The target is a bacterial helix-turn-helix transcriptional regulator, possibly a single domain of it.

Target sequence: MRDPEFREEYEALEPEYALIRQLIEIRREQNLTQAELARRIGIQRSHLARLESGDFNPTFQTLQKIAKGLGKKLTMTFS

Starting antibody Fv, numbered sequentially along each chain: VH: QVQLVQSGAEVKKPGASVKVSCKASGYTFTRHSIHWVRQAPGQGLEWMGYINPRKGETKYNEKFKGKATMTSDTSASTAYMELSSLRSDDTAVYYCARFNIIFRQLDYWGQGTTVTVSS VL: DIVMTQSPSTLSASVGDRVTITCKASQSVSYYLAWYQQKPGKAPKLLISDGGFLGSGVPSRFSGSGSGTEFTLTISSLQPDDFATYFCQQSFGGPLTFGQGTKLEIK

In silico complex, binder last:
Amino acid sequence: MRDPEFREEYEALEPEYALIRQLIEIRREQNLTQAELARRIGIQRSHLARLESGDFNPTFQTLQKIAKGLGKKLTMTFS
Amino acid sequence: QVQLVQSGAEVKKPGASVKVSCKASGYTFTRHSIHWVRQAPGQGLEWMGYINPRKGETKYNEKFKGKATMTSDTSASTAYMELSSLRSDDTAVYYCARFNIIFRQLDYWGQGTTVTVSS
Amino acid sequence: DIVMTQSPSTLSASVGDRVTITCKASQSVSYYLAWYQQKPGKAPKLLISDGGFLGSGVPSRFSGSGSGTEFTLTISSLQPDDFATYFCQQSFGGPLTFGQGTKLEIK
């Protein structure tokens, strides 16, 4: 269970932040820098850096590009 | 680029108050909280609390309750911290920093505001 | 409060040395540990987050490891720019707390 101090702030944006954190972890596990991944998928490094910092909501198209560049399948469900 | 710019140095007498500002730019102000950290001369870093500008929510280190009041102005992308009833041991550099909730760390820091309390 | 204890408090080293700084937490902080570098008169700068992942733009000679209660920051080949004070910080719970700092000095 997460620390109550951060729970309310995190839960308001949890699905977006959890997804971004997962993408960062996969990139790091593959030993890719932001620059290398950005080049691989044809986006600017600064755009990827802003996405990974949580500064804005990425488009679905951008998420698909990142998933493809990481060799992963993006799936989403409503529950 | 993310930038936090703080108000200038202050010299105060005991018993006075001071309000330090922290203007944020380069990101959506309401997406990240602003934390305040103090550093007394020659000392380490001490966390004071945060404000989440999205809801105006604050959390204080118990040590600073009643001493510090944290507020924000979303339309100006600015966080504030007011220190009341200043004493000489409140002399320190006060930093604001953005808290990245994704990795739970202070990823961008203001330049610091020196507050000197002397009789 | 979770107490963060760094060792050593001061470390003297030469350019090219391998340097290790240790941070111990009074209880598990999982992976929620960050390392900061601070030079005199400057704000702290984030180096490492999430228990060992390098921040953007941080030189590869910096590395972090550990989880739970013990963490290390390693500089594999010390450069002149690395002489500074280093702080660990936990964000697992309660008030955020910092280690007391480790001053890395030129020998």

All structures and binding effects here come from computation, not from measurement.

Would changing light-chain aspartate 50 to tryptophan give poorer predicted binding than the starting design? The starting design cannot be placed reliably on the target, so this CDR-L2 residue has no known partners.

Prediction: No, it binds about as well. The placement stays too uncertain to interpret, and the starting sequence remains the working design.

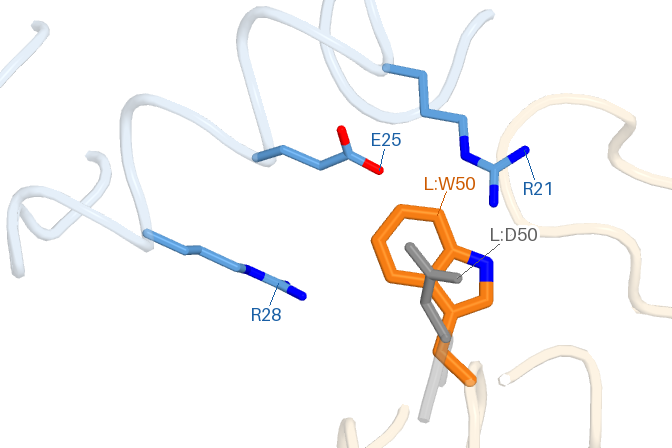
Light-chain aspartate 50 to tryptophan, with the old side chain gray, the new one orange, and target Arg21, Glu25 and Arg28 blue. Here and below, any dashes link polar atoms that lie close in one sampled model; a bond that most other predictions lack is treated as absent in the text.

How should a variant taking heavy-chain phenylalanine 103 to leucine and light-chain serine 91 to glycine rank against the working design? The old residues, in CDR-H3 and CDR-L3, have no reliable contacts.

Prediction: Above it, and this becomes the working design. Leu103 grazes target Arg21 and Ile24, while Gly91 brushes target Asp3 and Phe6. Smaller residues may let the loops settle against the target, but neither substitution can be credited alone.

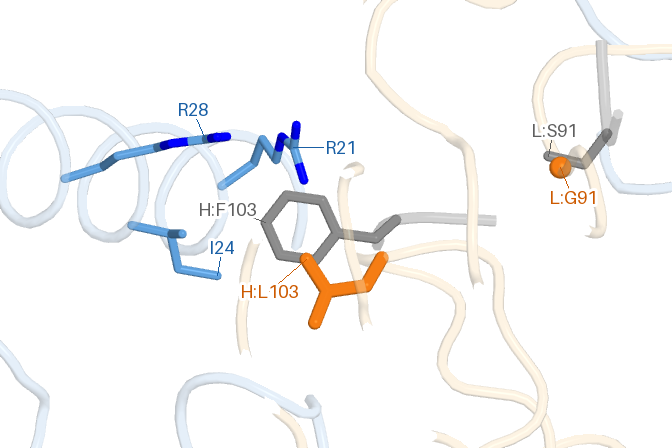
Heavy-chain phenylalanine 103 to leucine and light-chain serine 91 to glycine, with target Arg21, Ile24 and Arg28.

Does light-chain phenylalanine 92 to tyrosine cost any predicted binding? This CDR-L3 ring only just reaches target Asp3.

Prediction: No, binding holds, and the working design stays. Tyrosine makes the same faint contact, so its hydroxyl seems to find no useful partner.

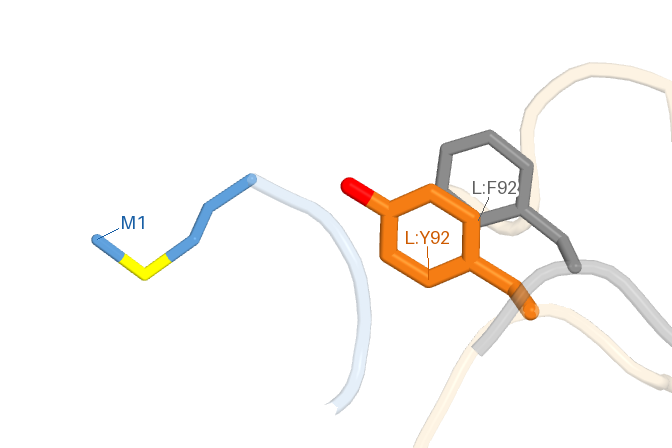
Light-chain phenylalanine 92 to tyrosine, with target Met1.

Does heavy-chain glutamate 57 to lysine strengthen the modelled hold on the target? This CDR-H2 glutamate sits near another negative charge, target Glu8.

Prediction: No, binding stays roughly where it was, and lysine is not kept. It packs against target Glu8 and forms a salt bridge, while heavy-chain Arg54 leaves target Leu13. That loss, or competition from water, may offset the better charge match.

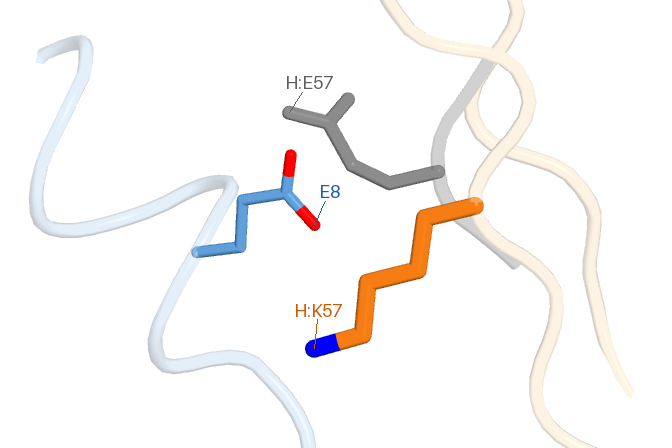
Heavy-chain glutamate 57 to lysine, with target Glu8.

Is heavy-chain leucine 103 to aspartate expected to enhance or reduce affinity? The leucine lightly contacts target Arg21 and Ile24.

Prediction: Neither, so leucine stays. Aspartate grazes only target Arg21, and the binder shifts. Among other changes, heavy-chain Thr28 and Arg31 gain hydrogen bonds to target Asp55 and Asn57, respectively, while heavy-chain Arg98 loses its salt bridge to target Asp55. Gains and losses may cancel.

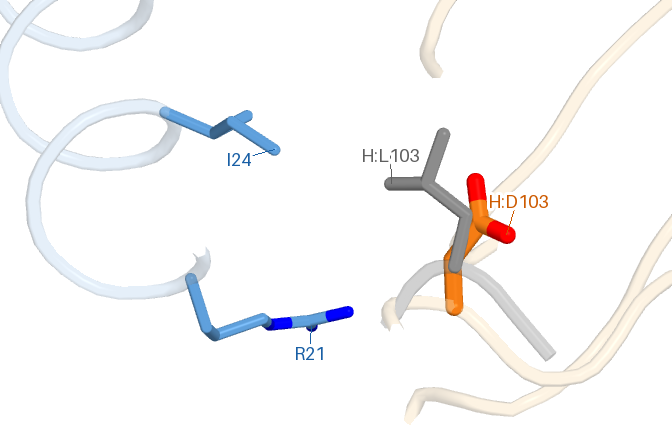
Heavy-chain leucine 103 to aspartate, with target Arg21 and Ile24.

Would light-chain phenylalanine 92 to tyrosine, together with light-chain glycine 93 to threonine, weaken predicted binding? Both old residues skim target Asp3.

Prediction: No, the variant binds about as well and is set aside. Thr93 hydrogen-bonds to target Asp3, but Tyr92 has no lasting contact and heavy-chain Arg54 leaves target Leu13. The new bond apparently brings no net benefit.

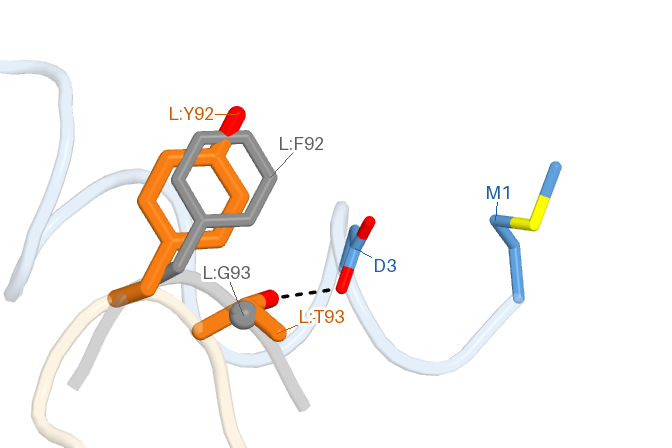
Light-chain phenylalanine 92 to tyrosine and glycine 93 to threonine, with target Met1 and Asp3.

Where should heavy-chain asparagine 52 to serine plus light-chain glycine 94 to alanine rank? Asn52, in CDR-H2, brushes target Glu9, and Gly94, in CDR-L3, brushes target Glu5 and Phe6.

Prediction: Level with the working design, which stays. Ser52 makes no persistent contact, and Ala94 grazes only target Glu5. Heavy-chain Arg54 moves from target Leu13 to Ala12, while heavy-chain His32 loses its hydrogen bond to target Asp55 and heavy-chain Ile101 its packing against target Tyr17. The contacts do not explain why these losses are tolerated.

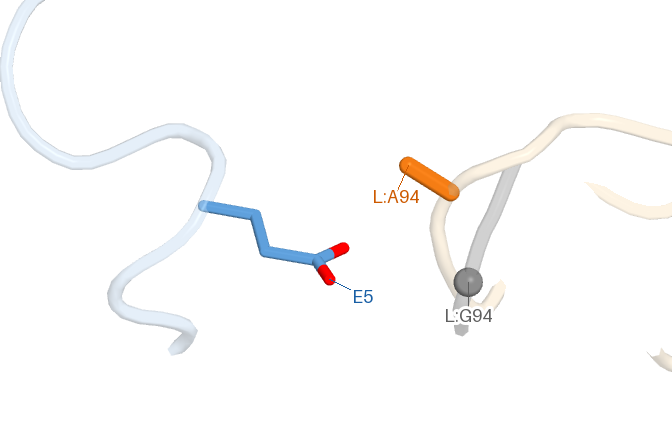
Light-chain glycine 94 to alanine, with target Glu5 and the old binder overlaid on the new pose.

Is any predicted binding lost by changing heavy-chain lysine 59 to valine? This CDR-H2 lysine rests against target Glu5.

Prediction: No, binding holds, though valine is not adopted. It also rests against target Glu5, suggesting that the positive charge is dispensable in this pose. Heavy-chain Arg54 and Ile101 lose their packing against target Leu13 and Tyr10, respectively.

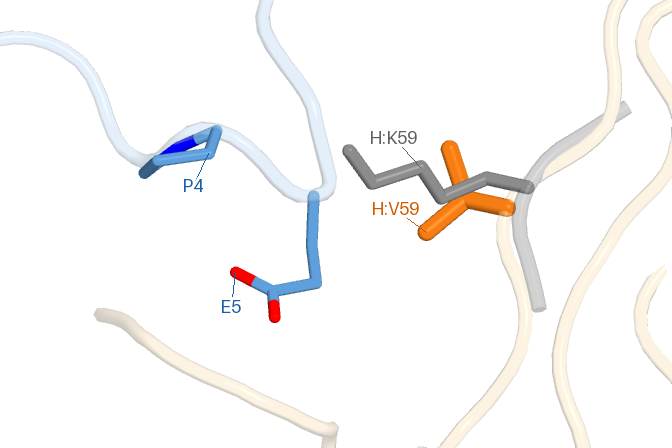
Heavy-chain lysine 59 to valine, with target Pro4 and Glu5.

Does heavy-chain serine 33 to alanine tighten the computed grip? This CDR-H1 serine hydrogen-bonds to target Glu9.

Prediction: No, binding is about the same, and serine stays. Lacking the hydroxyl, alanine merely grazes target Glu9. The bond probably contributes little, perhaps because water can replace it.

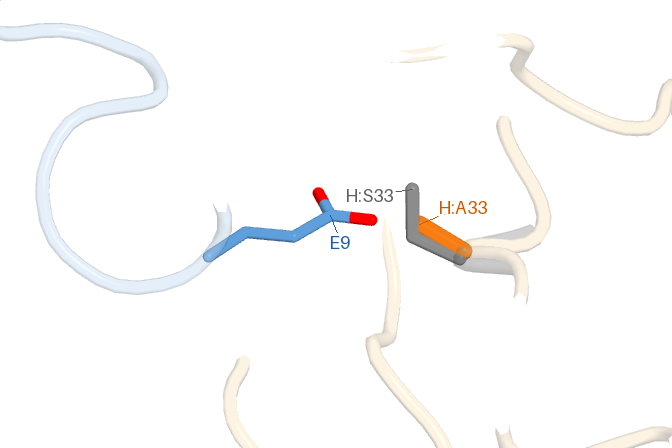
Heavy-chain serine 33 to alanine, with target Glu9.

Are heavy-chain isoleucine 102 to leucine and light-chain proline 95 to serine together expected to raise or lower affinity? Ile102, in CDR-H3, nestles against target Tyr17, Ile20 and Arg21. Pro95, in CDR-L3, skims target Glu5.

Prediction: Neither, and the pair is not kept. Leu102 retains the same partners, plausibly because it is equally large and nonpolar, while Ser95 has no stable contact. Elsewhere, heavy-chain Leu103 settles against target Ile24 and light-chain Phe53 leaves target Arg28, among other changes.

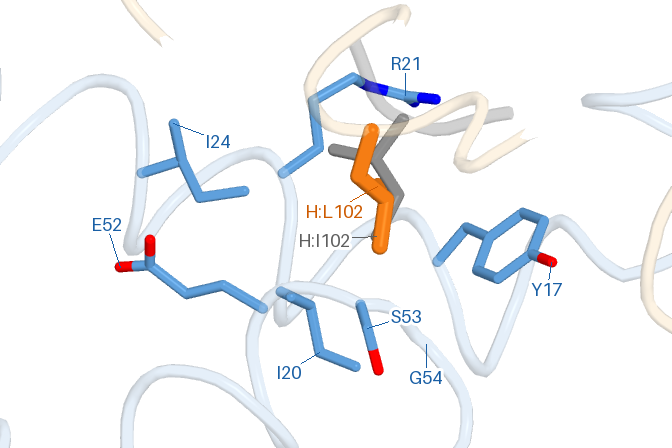
Heavy-chain isoleucine 102 to leucine, with target residues including Tyr17, Ile20 and Arg21.

Would heavy-chain glutamate 57 to arginine with light-chain aspartate 50 to glutamine be predicted to bind less well? Glu57 lies near the like-charged target Glu8, and Asp50 forms a salt bridge with target Arg21.

Prediction: No, about as well, so the working design stands. Arg57 packs against target Glu8 and pairs with its charge, while Gln50 hydrogen-bonds to target Arg28. Gaining a salt bridge may balance losing one, or both may matter little.

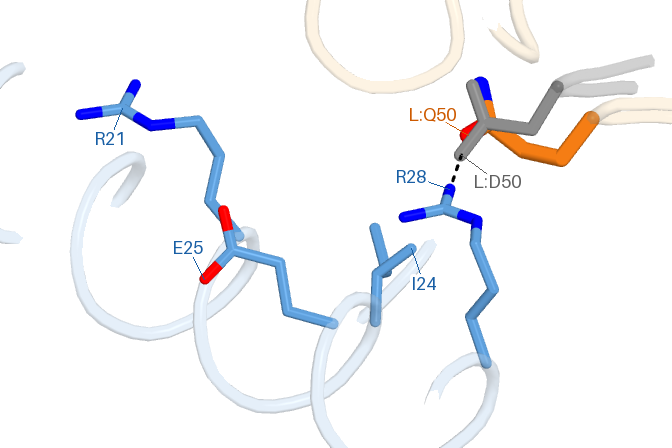
Light-chain aspartate 50 to glutamine, with target Arg21, Ile24, Glu25 and Arg28.

How should heavy-chain histidine 32 to asparagine plus light-chain phenylalanine 92 to tyrosine rank? His32, in CDR-H1, hydrogen-bonds to target Asp55, and Phe92 grazes target Asp3.

Prediction: Level with the working design, which is retained. Asn32 has no steady partner, and Tyr92 brushes target Asp3 and Phe6. Packing against target Leu13 and Ser53 also lapses. The histidine's bond appears dispensable here.

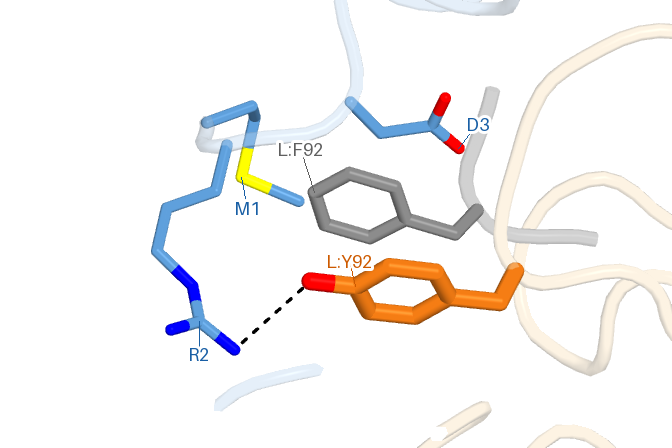
Light-chain phenylalanine 92 to tyrosine, with target Met1, Arg2 and Asp3.

Does light-chain phenylalanine 53 to leucine strengthen modelled binding? This CDR-L2 ring lies against target Arg28.

Prediction: Yes, by a large margin, and the variant becomes the working design. Leucine still lies against target Arg28, but the binder repositions. Heavy-chain Arg31 now hydrogen-bonds to target Asn57, heavy-chain Asn100 bonds to the backbone of target Glu52, and heavy-chain Leu103 packs against target Ile24. In exchange, Arg31 loses its salt bridge to target Glu16, and some packing against target Leu13 and Phe6 disappears. The smaller side chain may allow a better overall fit, though no single new contact explains the gain.

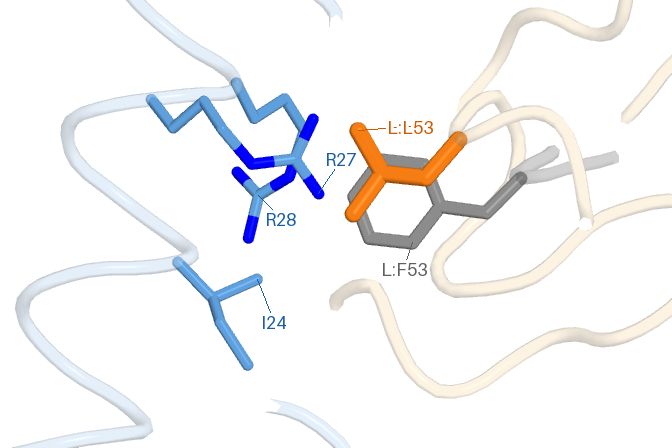
Light-chain phenylalanine 53 to leucine, with target Ile24, Arg27 and Arg28.

Is heavy-chain isoleucine 102 to valine expected to enhance or reduce affinity? The isoleucine packs against target Tyr17, Ile20 and Arg21, and its backbone hydrogen-bonds to that arginine.

Prediction: It is expected to reduce affinity greatly, so isoleucine stays. Valine keeps the same partners, but heavy-chain Asn100 loses its bond to the backbone of target Glu52. New contacts elsewhere with target Glu16 and Phe6 evidently do not compensate. One carbon smaller, valine may fill the space less snugly, although the contacts alone hardly account for so large a drop.

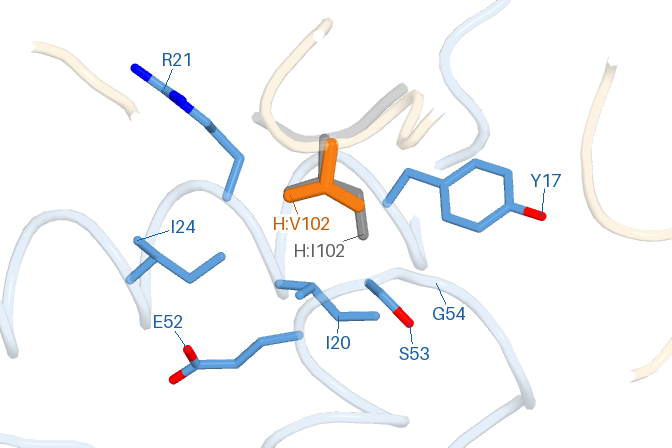
Heavy-chain isoleucine 102 to valine, with target residues including Tyr17, Ile20, Arg21 and Glu52.

Would heavy-chain isoleucine 102 to leucine, on its own, weaken predicted binding? At stake again are the packing against target Tyr17, Ile20 and Arg21 and the backbone hydrogen bond.

Prediction: No, it binds about as well, and the working design is unchanged. Leucine preserves those contacts and also reaches target Ile24 and Glu52, while light-chain Asp50 gains packing against target Arg28. Set beside valine, this suggests that nonpolar volume matters more than where the side chain branches.

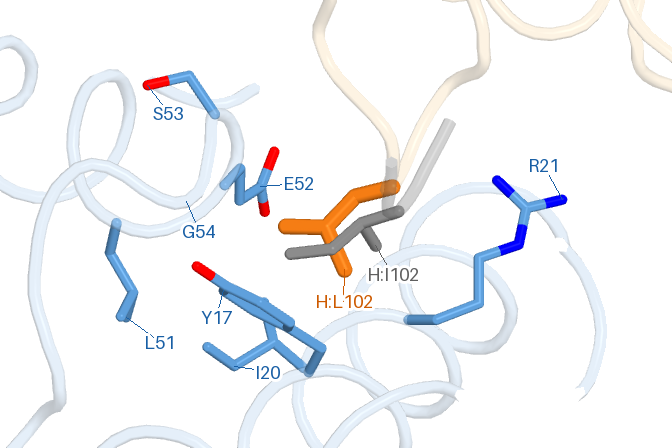
Heavy-chain isoleucine 102 to leucine, with target residues including Tyr17, Ile20, Arg21 and Glu52.

Does heavy-chain arginine 31 to lysine cost any predicted binding? This CDR-H1 arginine hydrogen-bonds to target Tyr17 and Asn57 and to the backbone of target Gly54 and Asp55. It also lies against target Asp55 and Phe56.

Prediction: Yes, binding weakens, so arginine is kept. Lysine only grazes target Tyr17, and light-chain Ser56 loses its hydrogen bond to target Arg45. The charge is unchanged, so the likely cause is losing arginine's flat guanidinium group, which can donate hydrogen bonds in several directions.

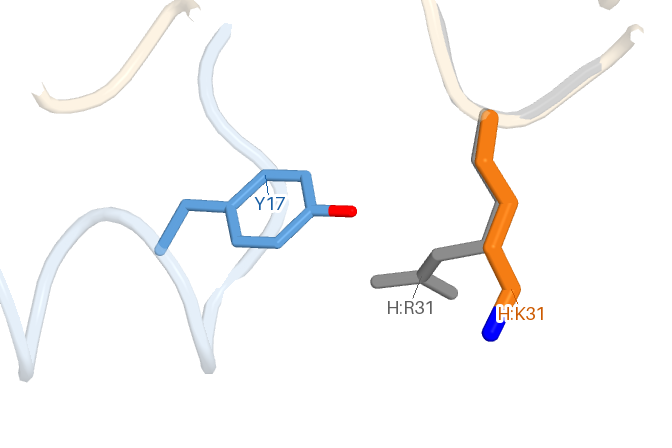
Heavy-chain arginine 31 to lysine, with target Tyr17 and the old binder overlaid on the new pose.

The best design overall carries heavy-chain phenylalanine 103 to leucine, light-chain serine 91 to glycine and light-chain phenylalanine 53 to leucine. It is predicted to bind far better than the start, with moderate confidence in its modelled interface.

Final sequence: VH: QVQLVQSGAEVKKPGASVKVSCKASGYTFTRHSIHWVRQAPGQGLEWMGYINPRKGETKYNEKFKGKATMTSDTSASTAYMELSSLRSDDTAVYYCARFNIILRQLDYWGQGTTVTVSS VL: DIVMTQSPSTLSASVGDRVTITCKASQSVSYYLAWYQQKPGKAPKLLISDGGLLGSGVPSRFSGSGSGTEFTLTISSLQPDDFATYFCQQGFGGPLTFGQGTKLEIK

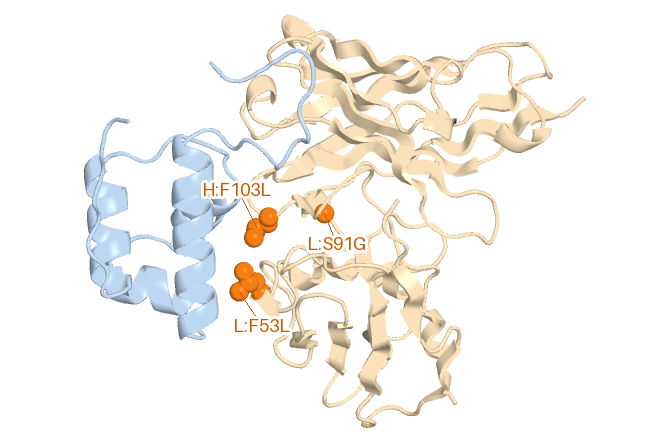
The whole final complex, with the target pale blue, the binder pale orange and the side chains that differ from the start as orange spheres.

Against this target, the predictions favor arginine at heavy-chain 31, bonding to target Tyr17 and the loop from Gly54 to Asn57, and isoleucine or leucine at heavy-chain 102, against the target helix at Tyr17, Ile20 and Arg21. They prefer leucine to phenylalanine at light-chain 53, beside target Arg28. They also favor heavy-chain Leu103 and light-chain Gly91 as a pair, although aspartate does about as well at 103 in an earlier working design.

Polar and aromatic residues surround these positions in the model. Light-chain Asp50 forms salt bridges with target Arg21 and Arg28, and light-chain Tyr32 and Tyr31 lie against those arginines. Heavy-chain Arg98 pairs with target Asp55, and heavy-chain Arg104 engages target Tyr10. The separate worth of these contacts is not established.

The predictions argue against shrinking heavy-chain 102 to valine or treating lysine as a substitute for heavy-chain Arg31. They show little reward for adding a salt bridge to target Glu8 or a hydrogen bond to target Asp3, and instead favor side chains that fit closely against the target helix and the loop around its Asp55.